Student: The target is a bacterial HNH domain-containing protein. Its site is mostly helical, mixing aromatic side chains with many basic ones.

Target sequence: MTTGSENDTDPSGPTCGPELPALLPDQCQLCRRITRKGTTRHHLIPRRCHRNKWFKKRFTREQMQQTIPLCRDCHSAIHRFVPSEKELGRNYGTVQALLSHDRIRDFVAWVRHRR

Starting minibinder, 77 residues: QPYQSPEELLAAEEQLDLAEALIEMVRESPGLSEGTRRTFLRQAREIRRKLRAGVPPTFRMQGTLFDIAASVAKADQ

The predicted pose of the binder on its target:
């Protein structure tokens, strides 16, 4: 009964890859910096989408509550480059999808070298 | 005109830090044409000047800085 290693040894989840290590405290999920101002939480499906019928039919409450930590620069940049929260939730609801956006990718490549 | 709230002050400090970093990066970028470098420097320096003078930060200012950053990163690839 206490052999819960099977429960935790398999990287569960559809996006799992062995190259996604755990973040350090206050580490940004996109640029991987640890900044003095720390991180804030970004809902992968923005909260304004949670009442929307399209999202309610397609996502569980647990999926809608998923957040990632972002430094202030990256958090502001994703909303700048994808100002529609519906588009952000529909098309950019994972870290991989966020980094597939050309402008976000280029911004992150720059910002990762900032202090 | 002075900042009106703690949120505006924090945003102004963040945008000023970004503008200062971008001015250095644009100046040193090997991938930018001279015309583009001149344009980006003018834009970033204008935003820095406004923020230092107490003009409230705006989403347009931040967006300009983010667009410059992404463009420099692309040009230097």
């Amino acid at each position: 009964m206490t052999t819960g290693s099977e429960n935790d040894t398999d990287p569960s989840g559809p996006t799992c890859g062995p190259e996604l290590p755990a973040l350090l405290p206050d580490q940004c999920q996109l640029c991987r910096r640890i900044t003095r101002k720390g991180t804030t939480r970004h809902h992968l499906i923005p909260r304004r989408c949670h009442r929307n019928k399209w999202f309610k039919k397609r996502f569980t409450r647990e999926q809608m509550q998923q957040t990632i930590p972002l430094c202030r620069d990256c958090h502001s940049a994703i909303h700048r480059f994808v100002p529609s929260e519906k588009e952000l939730g529909r098309n950019y609801g994972t870290v991989q999808a966020l980094l597939s956006h050309d402008r976000i990718r280029d911004f992150v490549a720059w910002v990762r070298h900032r202090r | 005109q002075p900042y009106q709230s703690p949120e505006e002050l924090l945003a102004a400090e963040e945008q000023l830090d970004l503008a200062e970093a971008l001015i250095e990066m644009v100046r040193e970028s090997p991938g930018l044409s001279e015309g583009t470098r001149r344009t980006f420097l003018r834009q970033a320096r204008e935003i820095r000047r406004k923020l230092r003078a107490g003009v409230p930060p705006t989403f347009r200012m931040q967006g300009t800085l983010f667009d410059i950053a992404a463009s420099v990163a692309k040009a230097d690839q």

Tutor: Every structure and outcome here comes from a computational prediction, with no assay behind it. Each variant is compared with the parent, meaning the best design so far.

Student: In binder helix 3, F59 and G63 only graze target R80. Should F59E with G63Y be avoided?

Tutor: No, predicted binding rises sharply, and this becomes the parent. E59 forms a salt bridge with target R80, Y63 lies against target R80 and F81, and binder Q62 gains a hydrogen bond to that arginine. Engaging R80 probably helps, though neither mutation can take sole credit.

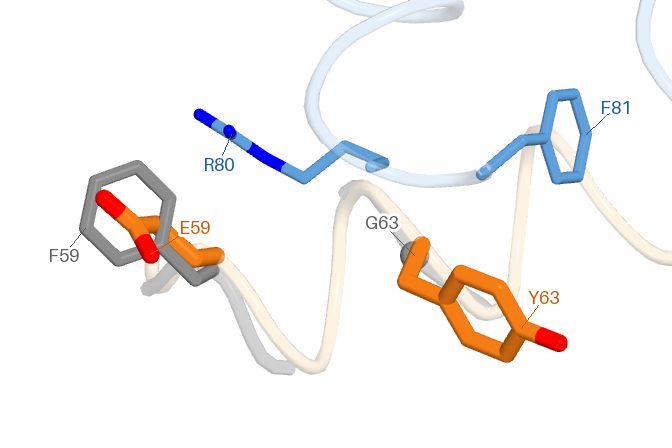
G63Y and F59E beside target R80 and F81, with old side chains gray, new ones orange and target residues blue. Throughout, dashed lines are the polar contacts of just the one model drawn; the text counts only contacts that most of the models share.

Student: Binder Y63 rests on target R80 and F81, and A73, also in helix 3, on target W110. Does Y63D with A73E enhance affinity?

Tutor: No, predicted affinity is greatly diminished, and the binder cannot be placed reliably. Burying charges against aromatic rings may be costly, but either mutation could be responsible.

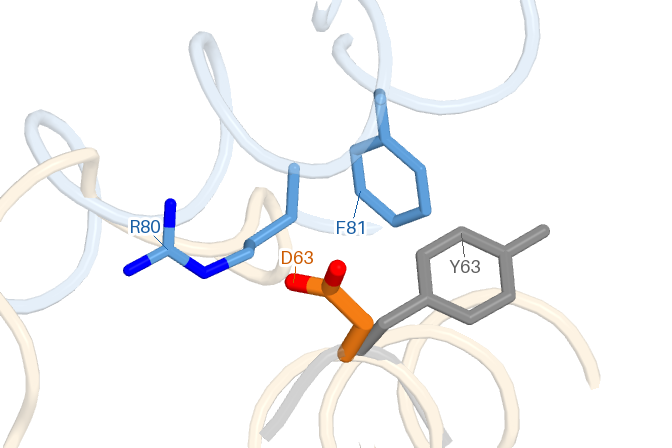
Y63D laid onto the parent's pose, near target R80 and F81.

Student: Binder E8, in the loop before helix 1, has no stable contact. Can I order E8H without worrying about losing binding?

Tutor: Yes, binding is predicted to improve, so E8H is carried forward. H8 nestles against target H75, S76 and H79, with a backbone hydrogen bond to S76. Binder L9, L10 and A21 gain contacts with target R72, S76 and W110 respectively, while binder E59 and Q62 release target R80. The loop seems to settle onto the target, perhaps owing as much to losing glutamate as to gaining histidine.

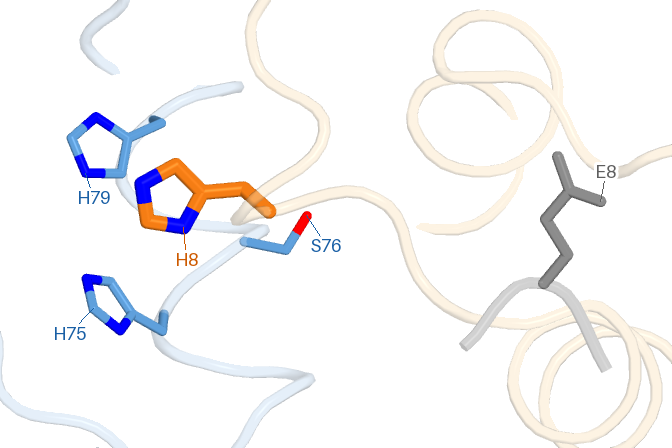
E8H near target H75, S76 and H79, with the old binder laid onto the new pose.

Student: Binder H8 holds that patch, and Y63 leans on target R80. Would H8Y with Y63D leave binding unaffected?

Tutor: No, modelled binding drops. Y8 keeps the backbone bond to target S76 and adds a hydrogen bond to target H79, but loses its packing against S76. D63 forms a salt bridge with target R80. These plausible contacts don't readily explain the loss.

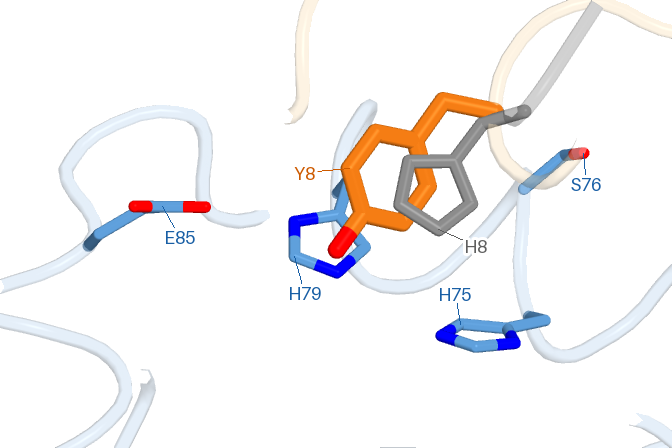
H8Y beside target H75, S76, H79 and E85.

Student: Binder D17 in helix 1 skims target R114, and Q62 in helix 3 now hydrogen-bonds to target S76. Is D17I with Q62N positive, negative or null for affinity?

Tutor: Strongly negative in the prediction, with no dependable binding mode. Removing an acid near arginine could hurt, as could shortening the amide that reaches the serine.

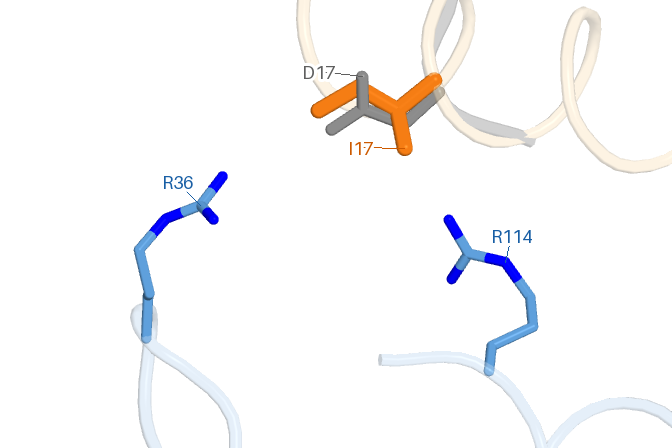
D17I laid onto the parent's pose, near target R36 and R114.

Student: Binder E14 in helix 1 touches target K37 and salt-bridges target R72, while the binder's terminal Q77 hydrogen-bonds to target D106. Which binds more tightly, E14Q with Q77S or the parent?

Tutor: The parent, by a wide predicted margin. The variant's placement is uncertain. Glutamine lacks the charge for a salt bridge, and serine may be too short to reach its partner, but their effects aren't separated.

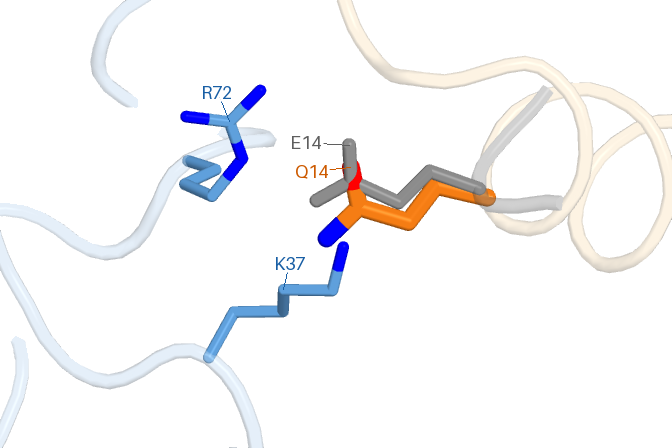
E14Q laid onto the parent's pose, near target K37 and R72.

Student: Binder A73 sits against target D106. Should A73P be avoided?

Tutor: Yes, predicted binding drops steeply, and no convincing complex emerges. Proline lacks the backbone hydrogen that a helix needs, so it probably distorts the end of helix 3.

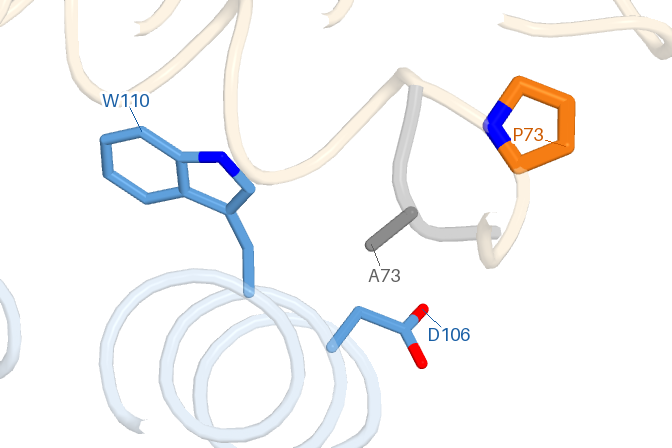
A73P laid onto the parent's pose, near target D106 and W110.

Student: Binder H8 contacts target H75, S76 and H79, and D67 in helix 3 salt-bridges target R80 and R103. Does H8N with D67E show enhanced affinity?

Tutor: No, computed affinity is much diminished. N8 merely brushes target S76, and binder L9 loses its backbone bond to target R72. E67 keeps target R103 and meets F81 but gives up R80, which binder E59 picks up. A looser loop or an overlong acid could be to blame.

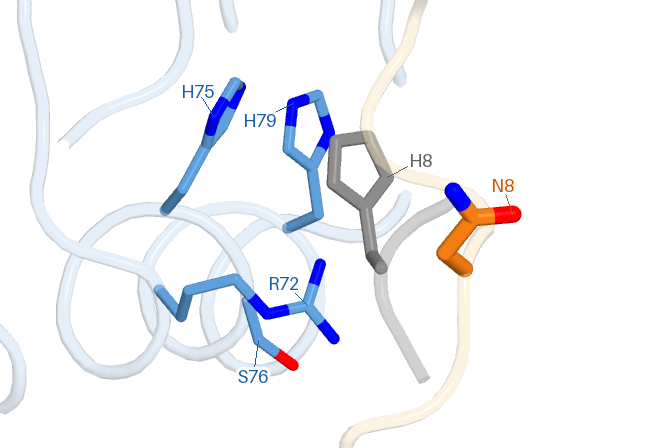
H8N beside target R72, H75, S76 and H79.

Student: In binder helix 1, E13 has no lasting contact and M25 lies against target W110. Can I order E13D with M25S without losing binding?

Tutor: Yes, binding is expected to improve, and this becomes the parent. D13 salt-bridges target R36 and K37. S25 still touches target W110 and hydrogen-bonds to it and to target R114. The shorter side chains seem to position polar groups well, though either mutation might supply the gain.

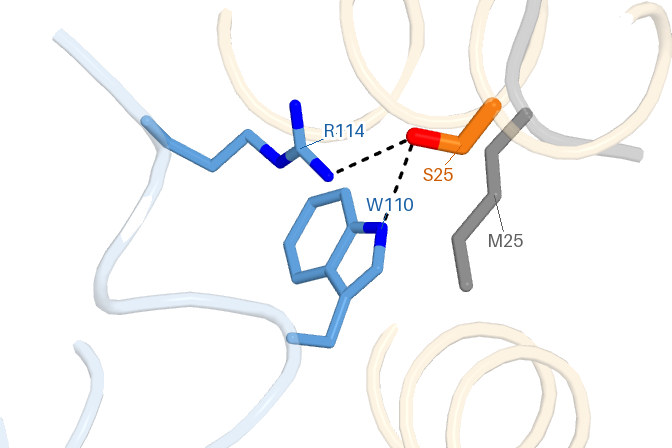
M25S beside target W110 and R114.

Student: Binder H8 still lies against target H75, S76 and H79. Is it true that H8R would leave binding unaffected?

Tutor: No, predicted binding falls a long way, leaving no trustworthy pose. A long, positive side chain probably fits poorly so near target R72 and the histidines.

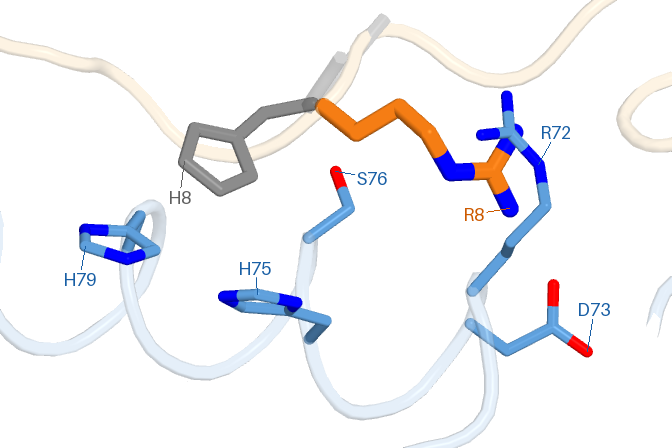
H8R laid onto the parent's pose, near target R72, D73, H75, S76 and H79.

Student: Binder Q15 in helix 1 makes no consistent contact, and Y63 rests on target R80. How would you rate Q15L with Y63G for affinity?

Tutor: Null, by the prediction, so the parent stays. L15 finds no regular partner either, and G63 hardly reaches target R80. Some hydrogen bonds elsewhere disappear without evident cost. The tyrosine ring looks dispensable here.

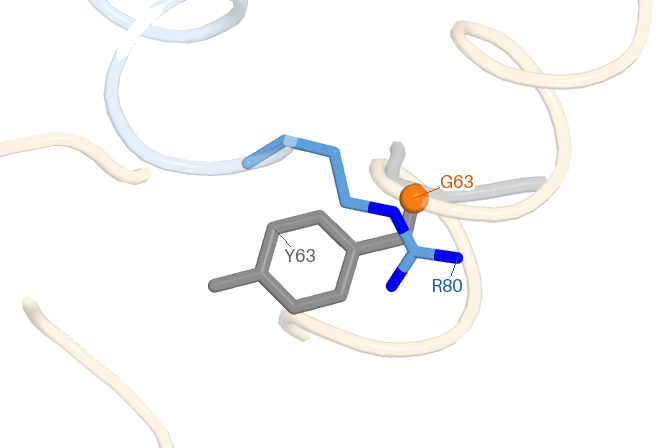
Y63G beside target R80.

Student: Binder A73 now touches target D106 and W110. Which binds more tightly, A73G or the parent?

Tutor: Neither; they are predicted to be equivalent, and the parent is kept. G73 only skims both residues, while binder L18 and A21 gain contact with target R114. The methyl group apparently adds little, suggesting that proline's problem is its shape.

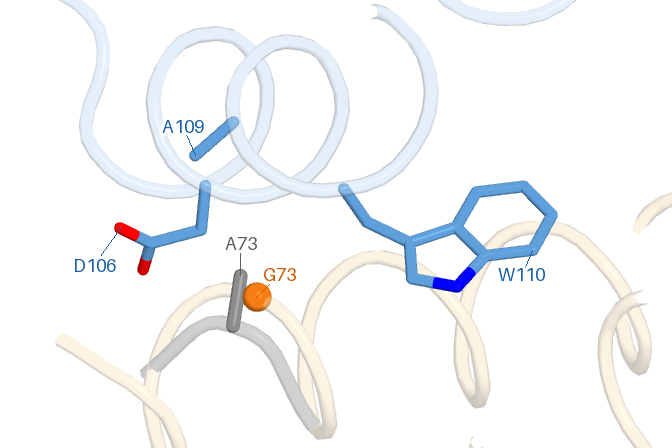
A73G beside target D106, A109 and W110.

Student: With binder Y63 against target R80, should Y63G alone be avoided?

Tutor: Not necessarily; it's neutral in the prediction, and the parent stands. Contact with target R80 becomes faint there. This isolates the ring as unnecessary in this parent, although it may matter in a design without the added loop and helix 1 contacts.

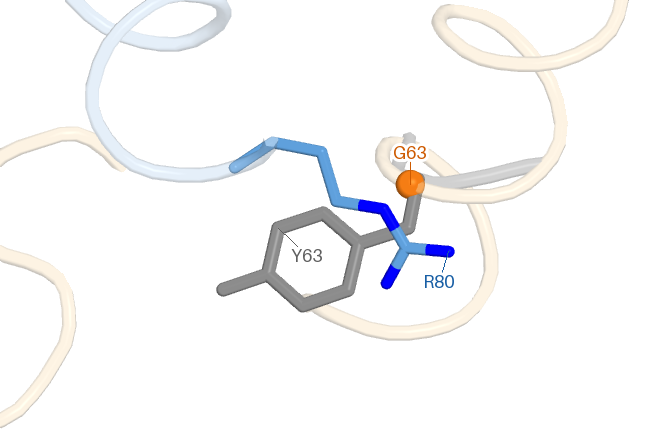
Y63G as a single mutation, beside target R80.

Student: In binder helix 1, E14 now salt-bridges target K37 and R72, and L22 presses against target W110. Does E14P with L22R enhance affinity?

Tutor: No, modelled affinity is far lower, with no reliable docking. Proline removes the charge and may disturb the helix, while arginine brings positive charge to a hydrophobic contact in a basic site. Either could suffice.

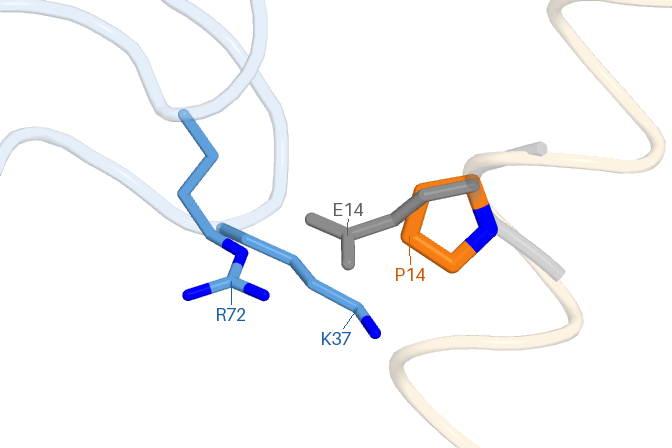
E14P laid onto the parent's pose, near target K37 and R72.

Student: Binder A21 in helix 1 touches target W110, and A69 in helix 3 touches target F107 and W110. Can I safely order A21F with A69S?

Tutor: No, binding is predicted to drop heavily, and the pose is unresolved. Phenylalanine may crowd the tryptophan, or serine may bury a hydroxyl without a partner.

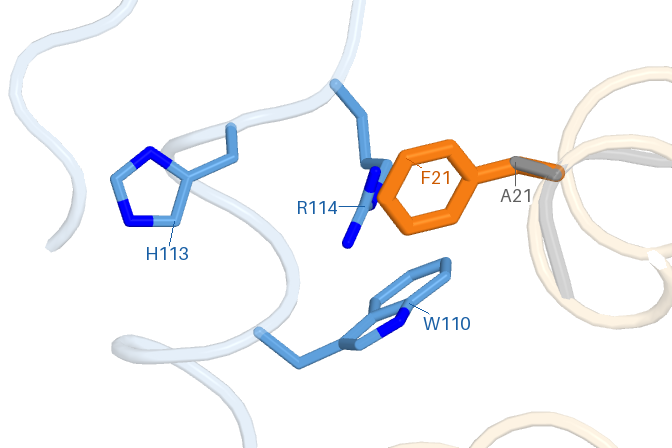
A21F laid onto the parent's pose, near target W110, H113 and R114.

Student: Binder H8 meets target H75, S76 and H79, with a backbone bond to S76. Would H8G leave binding unaffected?

Tutor: Yes, predicted binding is essentially unaffected, and the parent remains. G8 loses the ring's packing but keeps the backbone bond. The loop's position may therefore matter more than the ring, provided the side chain doesn't interfere.

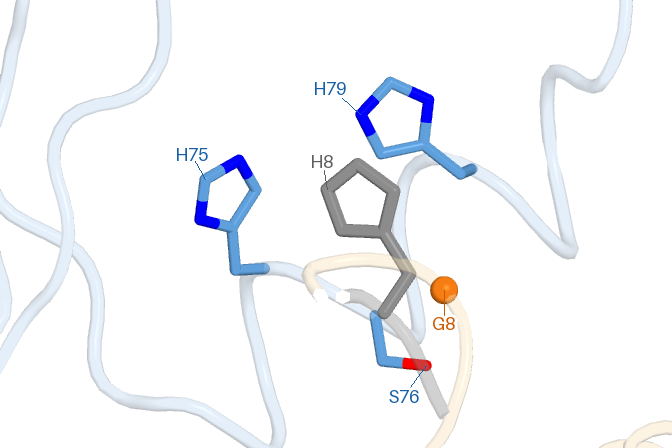
H8G beside target H75, S76 and H79.

Student: In the binder's opening loop, Q1 has no persistent contact and A11 grazes target K37 and R72. Rate Q1E with A11L as positive, negative or null.

Tutor: Null, most likely, for computed affinity, so neither is kept. E1 stays unengaged and L11 remains at the margin, which probably explains the indifference.

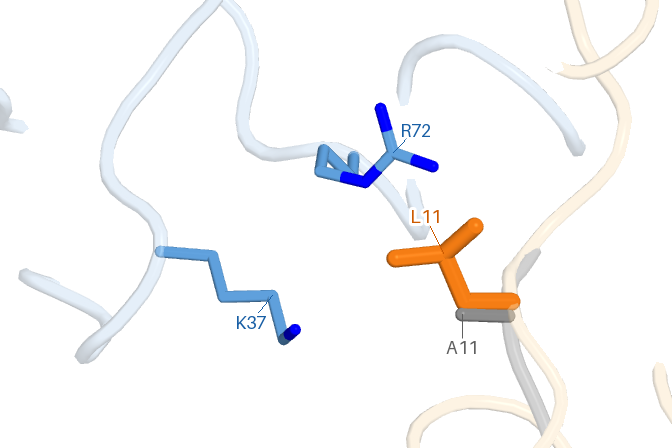
A11L beside target K37 and R72.

Student: Which design ranks best overall?

Tutor: The one carrying E8H, E13D, M25S, F59E and G63Y. It is predicted to bind far better than the start, with a confidently modelled interface.

Final sequence: QPYQSPEHLLAADEQLDLAEALIESVRESPGLSEGTRRTFLRQAREIRRKLRAGVPPTERMQYTLFDIAASVAKADQ

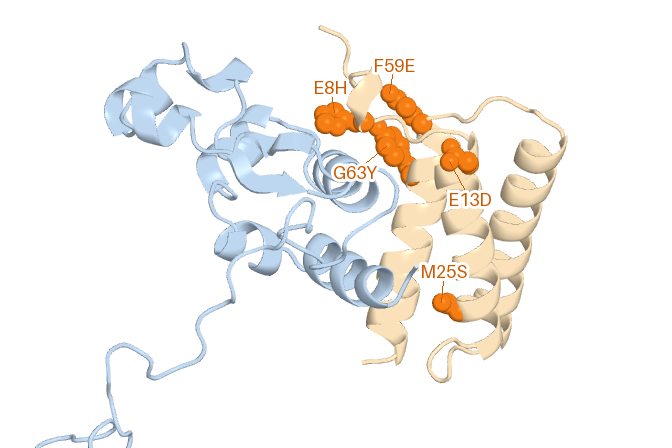
The whole final complex, with the target pale blue, the binder pale orange and side chains that differ from the start as orange spheres.

Student: What does this target want from a binder?

Tutor: The predictions favor well-placed acids around a hydrophobic center. Binder D13 and E14 pair with the target's R36, K37 and R72 cluster, and binder D67 with target R80 and R103. Binder L18, A21, L22 and A69 surround target W110, with S25 adding hydrogen bonds at the edge. Binder F66 covers target F81 and F107, and binder A70 also meets F107, though neither position is varied here.

They also favor a loop held against target S76, with histidine or glycine at binder position 8. Binder positions 63 and 73 tolerate glycine too.

The clearest things to avoid in the binder are arginine at 8 and proline at 73. Paired mutations warn, less specifically, against removing the acids at 14 and 17, lengthening D67, placing acids at 63 or 73, and bringing bulk or charge up against target W110.